# Antibody Fv variants against a Microviridae nonstructural protein

The target is a nonstructural protein from unclassified Microviridae: MALLVFSVHDTKVGAYANPFFVRTRGEAVRSFSDACQDDSLPFKRHPGDYVLYLVGSWDETSGRIVGRETGPERVLGADEL

The starting Fv, with each chain numbered sequentially: VH: EVQLVQSGAEVKKPGASVKVSCKASGYTFTDYFIHWVRQAPGQGLEWIGGINLKDGTSFYRRKFQGRVTMTADTSTSTVYMELSSLRSEDTAVYYCARTGEYSPNVLAYWGQGTLVTVSS VL: DVQVTQSPSSLSASVGDRVTITCRSSQSDKYPFLKIFVSWYLHKPGKAPQLLIYEASNRASGVPDRFSGSGSGTDFTLTISSLQPEDFATYYCQQSILFELTFGQGTKVEIK

Computed backbone of the complex, before any changes:
């Protein structure tokens, strides 16, 4: 089965955080949304700085990681929650 | 092979500014972050901030926001940290450190440190 | 804000002793994009800090195998299996949230 590969982009740093793997877009959105409601984390304090991106897929049958042909896809900003 | 060489010790009066340099060699300068960490006498290590050398974007611990500026000169492979409105509690040894190959969050290579003394 | 707490703050030991230092993060490891990566550093007065352990358990290049790291979630341990004269120093754990770094307060290991 394939996994979707996501990352959180930090615009103040100009970099993508370590990628993570989930089976669905909905799982990524829920995890990110939950983190954005956590007062101990910077997402809630600086929501304009953080954006969730879909960066590719991982095929666990072949062991291949495939980036998106058009580059990372913007999914959801912390400031939209 | 990786080396970070910092500028020499500074003595400053309260209210002044200090600019510490960190010259990098032995690797591709723009491939890694440089962070700054300080240690005041009798205190632990304290992270100040870092700079993404690919685009020059800097980021700072909230405590230092507004008083610190980090810049780089790609042509000389040098990073600078400037701290303004100095106070006696800013007396510390200031280190630059380069990230490791596996993570921008691991400080694998360190400069020798620069003592900044702030005294009336 | 995330806090990183080391224990103990100081200890006295003899050459040959086994030393254990612990590090606890206040942040839960429940978000896949915020996995806690703990590093351990050795610091002696007048010298730059030295990376010992990265990603909880991997020794940095040139670090003797008497140094080991373990742990997961929010609790991490540095162990020195047989303390040597050169190991009397202050030890720091360090973690990060995204790109923001946090050091523990340090553990001073002194000669008994």
């Amino acid at each position: 089965m394939a996994l979707l590969v996501f990352s959180v982009h930090d615009t103040k740093v100009g970099a993508y955080a370590n990628p993570f793997f989930v089976r669905t877009r909905g799982e990524a959105v829920r995890s990110f949304s939950d983190a954005c409601q956590d007062d101990s984390l910077p997402f809630k304090r600086h929501p304009g700085d953080y954006v969730l991106y879909l960066v590719g897929s991982w095929d666990e049958t072949s062991g291949r990681i495939v980036g998106r042909e058009t580059g990372p896809e913007r999914v959801l900003g912390a400031d939209e929650l | 092979e990786v080396q970070l060489v910092q500028s020499g010790a500074e003595v400053k009066k309260p209210g002044a500014s200090v600019k510490v340099s960190c010259k990098a060699s032995g690797y591709t300068f723009t491939d890694y972050f440089i962070h700054w960490v300080r240690q005041a006498p009798g205190q632990g290590l304290e992270w100040i901030g870092g700079i993404n050398l690919k685009d020059g974007t800097s980021f700072y611990r909230r405590k230092f926001q507004g008083r610190v500026t980090m810049t780089a000169d790609t042509s000389t492979s040098t990073v600078y940290m400037e701290l303004s409105s100095l106070r006696s509690e800013d007396t510390a040894v200031y280190y630059c450190a380069r990230t490791g190959e596996y993570s921008p969050n691991v400080l694998a290579y360190w400069g020798q440190g620069t003592l900044v003394t702030v005294s009336s | 804000d995330v806090q990183v707490t080391q224990s103990p703050s100081s200890l006295s030991a003899s050459v040959g002793d086994r030393v254990t230092i612990t590090c606890r993060s206040s942040q839960s490891d429940k978000y896949p994009f915020l996995k806690i990566f703990v590093s351990w550093y050795l610091h002696k007065p007048g010298k730059a800090p030295q990376l010992l352990i990265y990603e909880a358990s991997n020794r940095a290049s040139g670090v003797p195998d008497r140094f080991s790291g373990s742990g997961s979630g929010t609790d991490f341990t540095l162990t020195i299996s047989s303390l040597q004269p050169e190991d009397f120093a202050t030890y720091y754990c360090q973690q990060s949230i995204l790109f923001e770094l946090t050091f523990g307060q340090g553990t001073k290991v002194e000669i008994k």

All structures and binding effects here are model predictions, and experiments might show something different.

## CDR-H2 and the light-chain aromatics

Trial 1 combines heavy F59L in CDR-H2 with light Y31D/F99L in CDR-L1 and CDR-L3. Predicted binding is greatly reduced relative to the starting design, which remains the running best. Originally, heavy Phe59 and light Phe99 both rest against target Val13, and light Tyr31 hydrogen-bonds to target Asp38. The variant cannot be placed reliably on the target. Losing the rings may cost packing, and light Asp31 may repel target Asp34 and Asp38, but these effects cannot be separated.

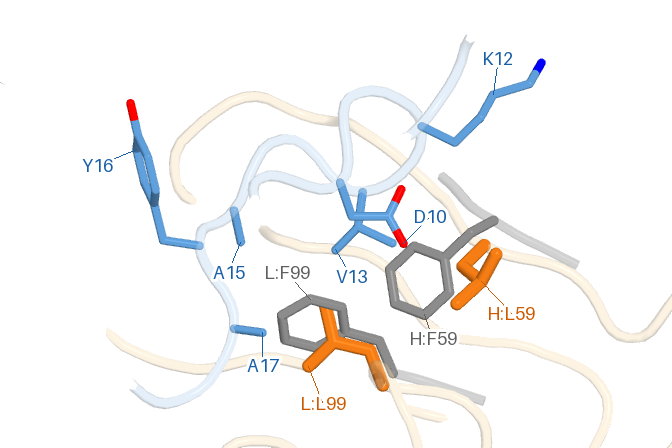
Light F99L and heavy F59L, laid onto the earlier design's pose, with old side chains gray, new ones orange, and target residues including Val13 and Tyr16 blue. In every panel, a dashed line is a polar contact in that particular model; the description keeps to bonds found in a majority of the models.

Trial 2 makes heavy N52F in CDR-H2. With this mutation, recognition of the target is predicted to deteriorate. Heavy Asn52 hydrogen-bonds to the backbone of target Val13 and Gly14, which a phenyl ring cannot do. That is a plausible cause, although the variant's placement is too uncertain to read.

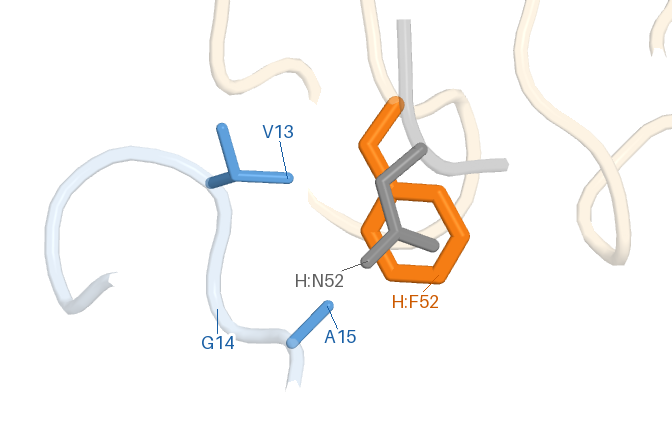
Heavy N52F beside target Val13, Gly14 and Ala15.

Trial 3 makes heavy T57K in the same loop. This variant is predicted to bind more avidly than the running best. Like threonine, the lysine lies against target Lys12 and Val13, but it adds a hydrogen bond to the backbone of target Thr11. Its length probably lets the hydrocarbon stem preserve the packing while the amine reaches a new partner. Heavy T57K is carried forward.

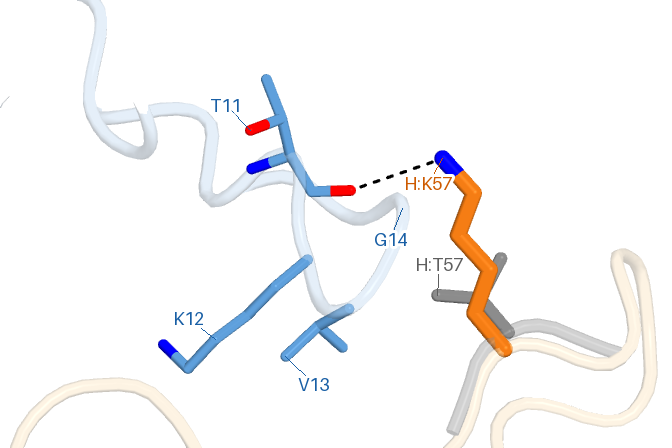
Heavy T57K with target Thr11, Lys12, Val13 and Gly14.

## Around target Asp38 and Gly14

Trial 4 makes light Y31P in CDR-L1. Predicted binding is reduced. The tyrosine spans target Asp34, Ala35, Asp38 and Leu41, whereas proline reaches only Ala35 and Leu41 and loses the hydrogen bond to Asp38. A new salt bridge from light Glu100 to target Arg45 apparently does not compensate. Proline may also restrict the loop's shape.

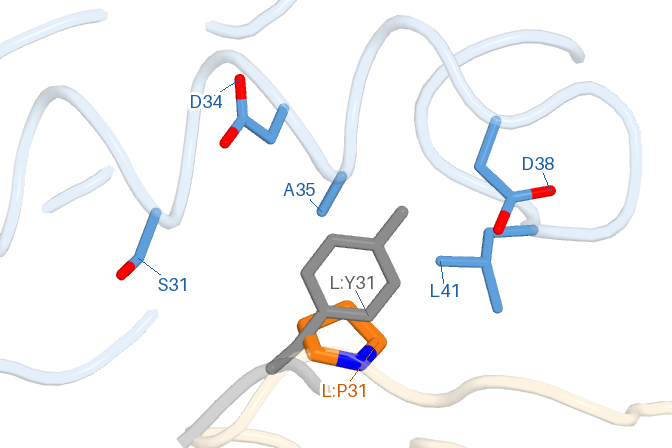
Light Y31P with target Asp34, Ala35, Asp38 and Leu41.

Trial 5 repeats heavy N52F, now alongside heavy Lys57. Recognition is expected to deteriorate sharply. The phenylalanine gives up the backbone hydrogen bonds to target Val13 and Gly14 and finds no lasting contact. Heavy Phe33 also leaves target Val13, and heavy Lys57 loses its bond to target Thr11, suggesting that the bulky ring unsettles its neighbors.

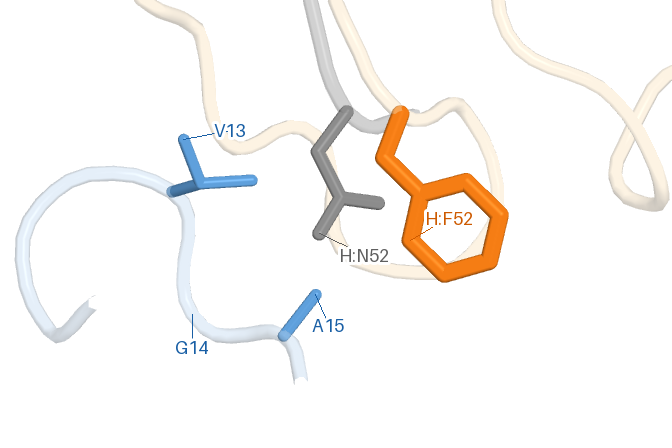
Heavy N52F with target Val13, Gly14 and Ala15.

Trial 6 makes light Y31R. The variant is predicted to bind about as well as the running best, which keeps its tyrosine. Arginine touches only target Ala35. Among other shifts, light Pro32 gains a backbone hydrogen bond to target Asn18, while heavy Asn52 loses its bond to target Gly14. Since arginine also lacks the hydrogen bond to target Asp38, that loss alone cannot explain the proline result. A flexible, positive side chain may simply suit this acidic patch better than proline does.

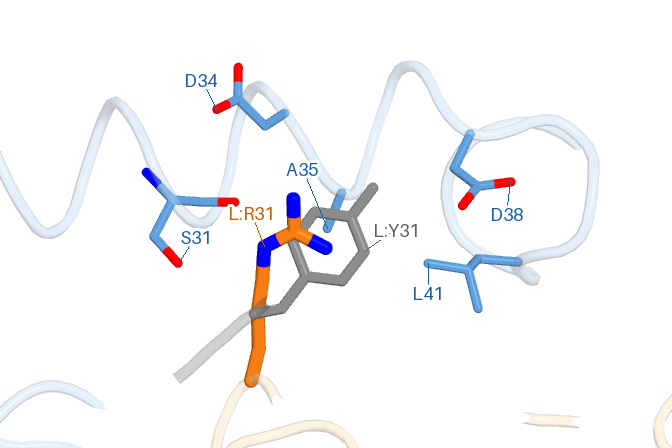
Light Y31R near target Asp34, Ala35 and Asp38.

## The rings beside target Val13

Trial 7 makes light F99Y in CDR-L3. Computed binding is reduced. Tyrosine keeps the phenylalanine's contacts with target Asp10, Val13, Ala15, Tyr16 and Ala17 and adds a hydrogen bond to the Tyr16 backbone. Light Lys30 even gains a salt bridge to target Asp38. The contacts do not explain the decline, though stripping water from the hydroxyl may cost more than its new bond returns.

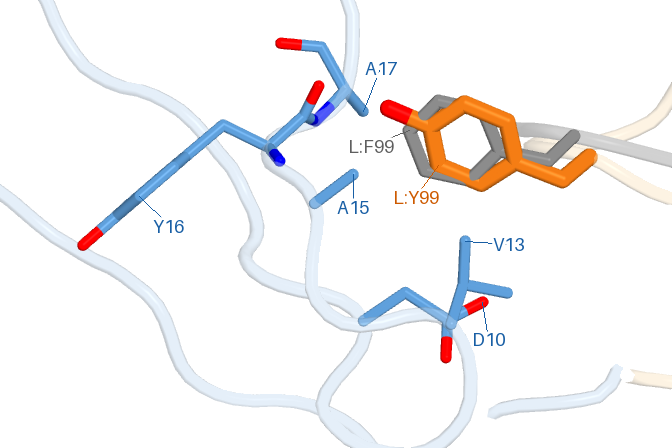
Light F99Y among target Asp10, Val13, Ala15, Tyr16 and Ala17.

Trial 8 makes heavy F59P. Should this mutation be made, recognition is predicted to deteriorate severely. Heavy Phe59 leans on target Val13, and with proline in its place no dependable arrangement of the complex emerges. Proline removes both the aromatic ring and a backbone amide hydrogen, so lost packing or a distorted CDR-H2 could be responsible.

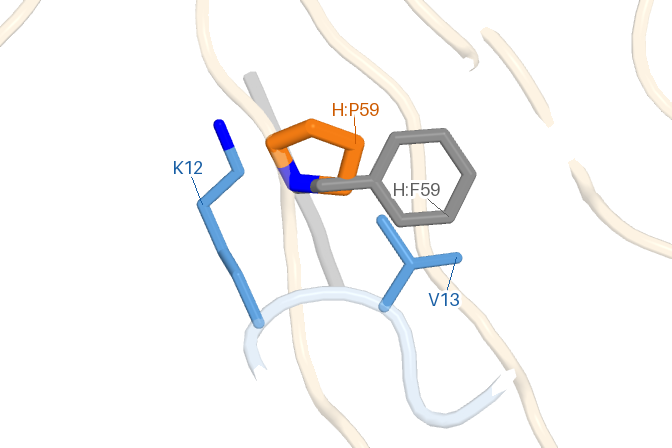
Heavy F59P beside target Lys12 and Val13.

## The target's helices and the rim of the site

Trial 9 makes light F33L in CDR-L1. This variant is expected to bind more avidly than the running best. Leucine keeps the contacts with target Phe20, Ser31, Phe32, Ala35 and Phe43, giving up Val8. Elsewhere, light Ile97 reaches target Leu41 and heavy Arg62 meets target Arg45. A smaller hydrophobic side chain may settle more comfortably into this largely nonpolar patch. Light F33L is carried forward.

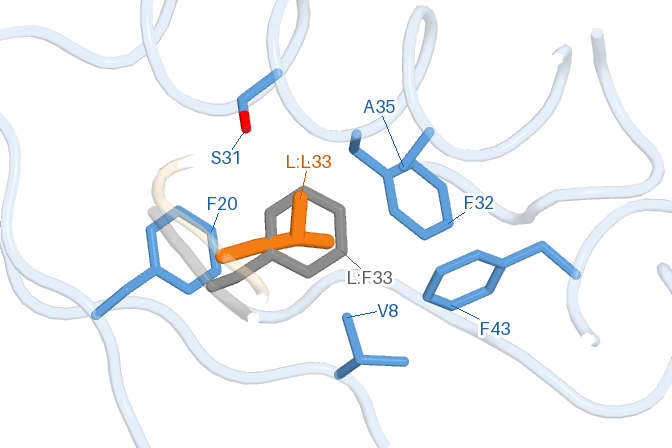
Light F33L among target Val8, Phe20, Ser31, Phe32, Ala35 and Phe43.

Trial 10 combines heavy D55I in CDR-H2 with light L33V/F99V. Predicted binding is reduced. Heavy Ile55 sits against target Gly14, which the aspartate only grazed. Light Val33 gains a backbone hydrogen bond to target Ser31 but loses Ala35 and Phe43, and light Val99 retains only target Val13. The valines may be too short for their sites, although the trial isolates neither.

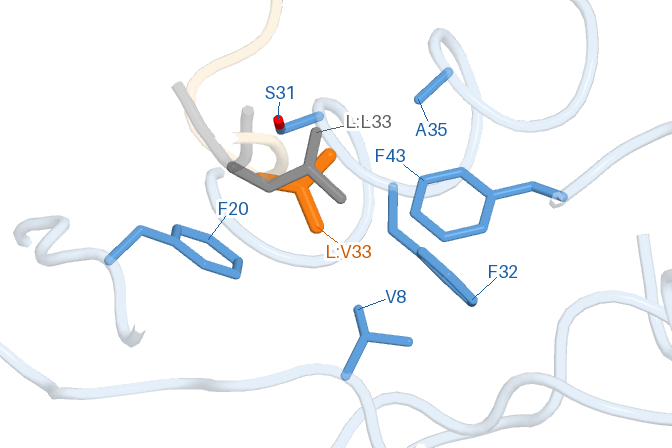
Light L33V with target Phe20, Ser31, Phe32, Ala35 and Phe43.

Trial 11 combines heavy D55E/P104L with light I97L. With these mutations, recognition is predicted to improve. Heavy Glu55 just brushes target Gly14, and heavy Leu104 in CDR-H3 grazes target Ala15, where proline made no consistent contact. Light Leu97 in CDR-L3 covers target Leu41 and Pro42 as isoleucine did, while heavy Lys57 slips off target Lys12. These small shifts neither explain the gain nor single out one mutation. All three are carried forward.

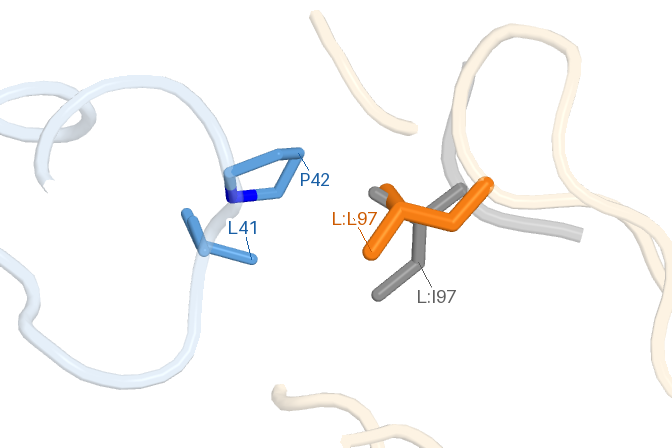
Light I97L against target Leu41 and Pro42.

## Along the target from Asp10 to Ala17

Trial 12 makes heavy N52W. The variant is expected to bind less avidly than the running best. Tryptophan lies against target Gly14 but forfeits the asparagine's hydrogen bonds to the backbone of target Val13 and Gly14. Together with the phenylalanine trials, this suggests that a small polar group serves here better than a large aromatic surface.

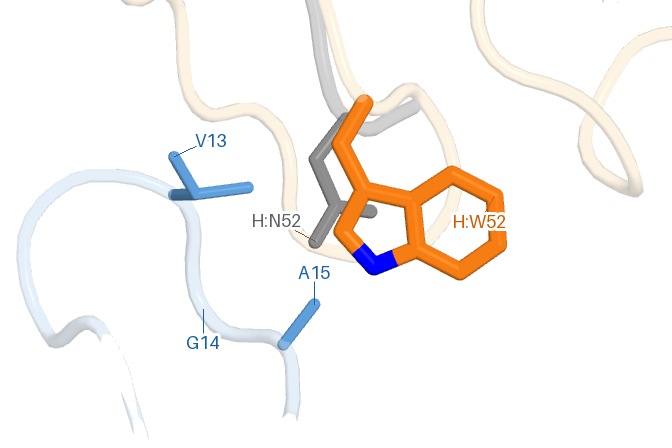
Heavy N52W beside target Val13, Gly14 and Ala15.

Trial 13 combines heavy K57T with light F99L/E100V. Modelled binding is greatly reduced. The mutations remove the lysine that bonds to target Thr11, the ring that covers target Ala15 to Ala17, and a glutamate in glancing contact with target Arg45. The variant has no trustworthy placement. Undoing the favorable lysine probably contributes, but each mutation's share is unknown.

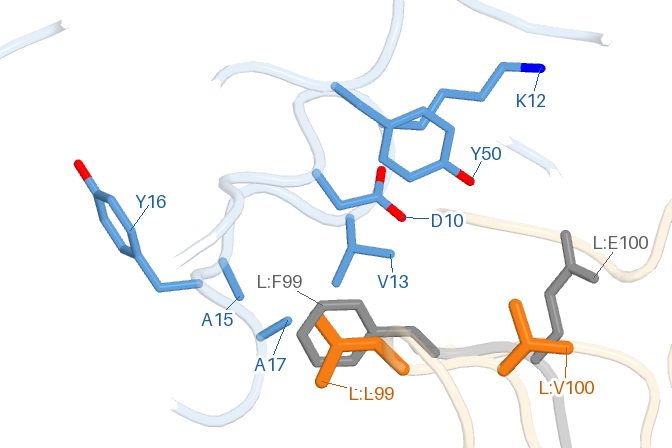
Light F99L/E100V with target residues including Asp10, Val13, Tyr16 and Tyr50.

Trial 14 makes light F99I alone. Recognition is expected to deteriorate sharply. Isoleucine holds on to target Val13 but loses Asp10, Ala15, Tyr16 and Ala17. Hydrophobicity alone seems insufficient, probably because a short, branched side chain cannot spread across this stretch as a flat ring does.

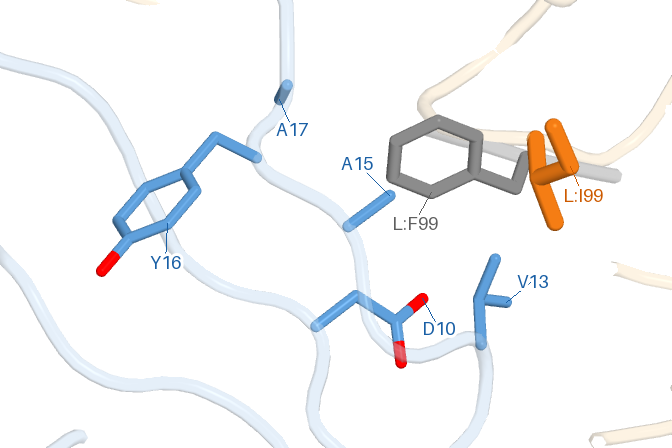
Light F99I with target Asp10, Val13, Ala15, Tyr16 and Ala17.

Trial 15 makes heavy E55T/F59M/L104V. This variant is predicted to bind less avidly than the running best. Heavy Thr55 contacts target Gly14 more fully than glutamate did and hydrogen-bonds to the Val13 backbone. Heavy Met59 keeps the contact with target Val13, while heavy Val104 loses the faint touch on target Ala15. The contacts offer no clear cause for the decline.

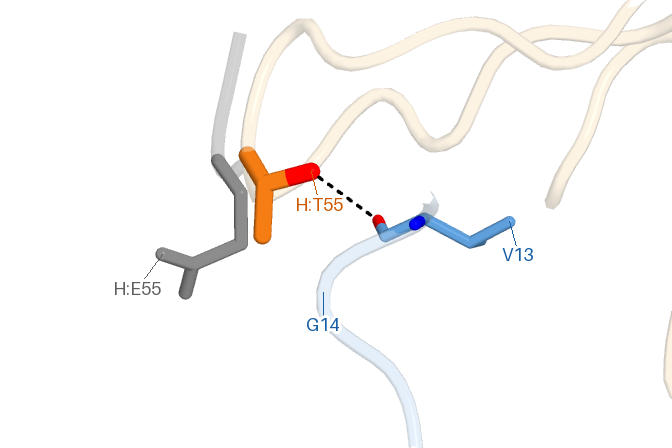
Heavy E55T beside target Val13 and Gly14.

## CDR-L3 and CDR-H3 near target Ala15

Trial 16 makes light F99M. Predicted binding is greatly reduced. Methionine, like isoleucine, reaches only target Val13, and light Leu97 also loses target Leu41 and Pro42. A longer, more flexible chain apparently cannot replace the ring either.

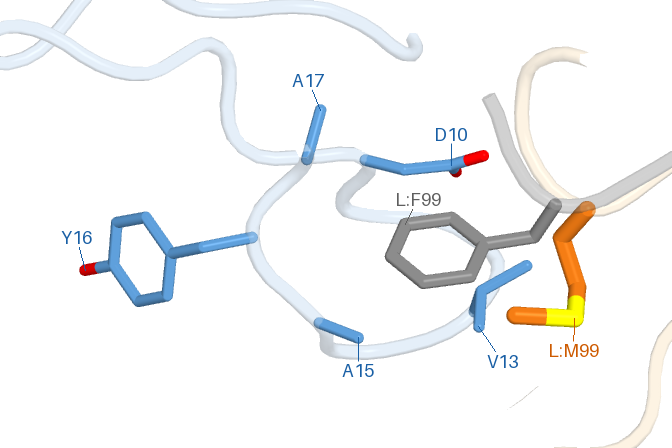
Light F99M with target Asp10, Val13, Ala15, Tyr16 and Ala17.

Trial 17 makes heavy L104M. Recognition is expected to continue essentially unaltered, and the running best keeps its leucine. That leucine only skims target Ala15, and methionine makes no persistent contact, so there is probably little at stake in this exchange.

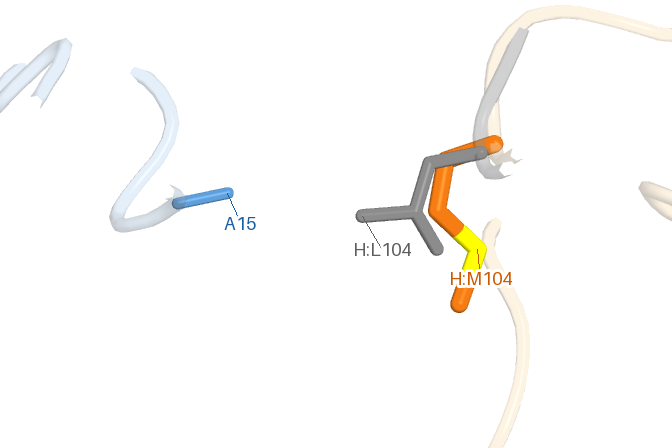
Heavy L104M near target Ala15.

Trial 18 makes light F99Y on the current background. The variant is predicted to bind less avidly than the running best. Tyrosine again hydrogen-bonds to the backbone of target Tyr16, but now loses target Asp10 and Ala17, while light Leu97 leaves target Leu41 and Pro42. The same outcome on two backgrounds suggests that the site prefers a ring without the hydroxyl.

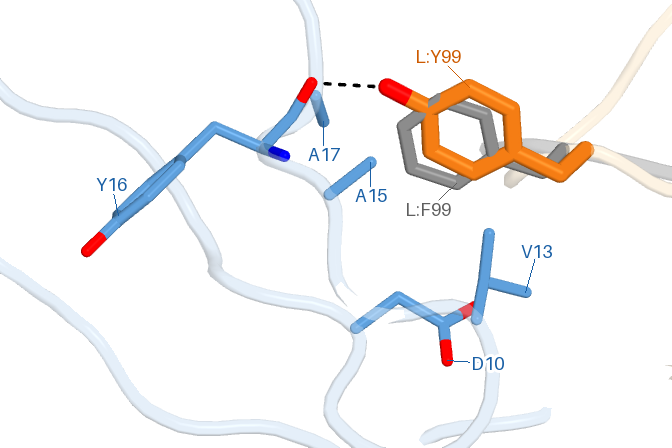
Light F99Y with target Asp10, Val13, Ala15, Tyr16 and Ala17.

## The whole interface

The overall best is the design from trial 11, carrying heavy D55E/T57K/P104L and light F33L/I97L. It is predicted to bind far better than the start, and its interface is modelled with confidence.

Its sequence: VH: EVQLVQSGAEVKKPGASVKVSCKASGYTFTDYFIHWVRQAPGQGLEWIGGINLKEGKSFYRRKFQGRVTMTADTSTSTVYMELSSLRSEDTAVYYCARTGEYSLNVLAYWGQGTLVTVSS VL: DVQVTQSPSSLSASVGDRVTITCRSSQSDKYPLLKIFVSWYLHKPGKAPQLLIYEASNRASGVPDRFSGSGSGTDFTLTISSLQPEDFATYYCQQSLLFELTFGQGTKVEIK

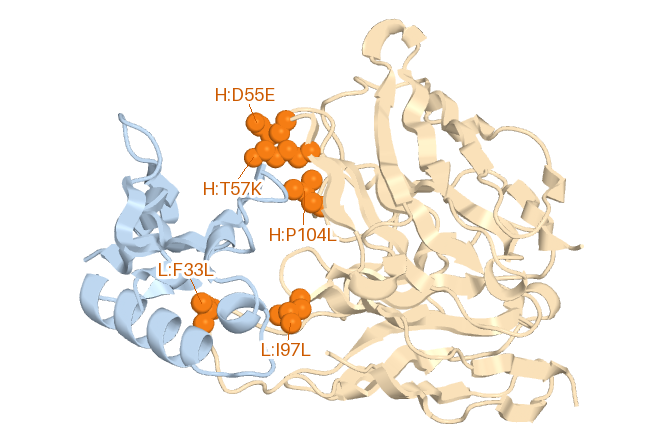
The whole final complex, with the target pale blue, the binder pale orange and the side chains that differ from the start as orange spheres.

The predictions favor a binder that holds two regions of the target. Along target Asp10 to Ala17, they favor phenylalanine at light 99, with heavy Phe33 and Phe59 also gathered around target Val13. The target backbone there is met by polar side chains: a compact asparagine at heavy 52 and a long lysine at heavy 57.

On the nonpolar surface formed by target Phe20, Phe32, Leu41, Pro42, Phe43 and Tyr50, the favored design presents leucines at light 33, 34, 97 and 98. Of these, only light Leu33 is tested by itself, and it is predicted to outperform phenylalanine. Light 31, beside the acidic patch, accepts tyrosine or arginine, and heavy 104 at the rim accepts leucine or methionine.

The predictions disfavor large aromatics at heavy 52, proline at heavy 59 or light 31, and either tyrosine or an aliphatic side chain at light 99, where even an added hydrogen bond does not make up for replacing phenylalanine.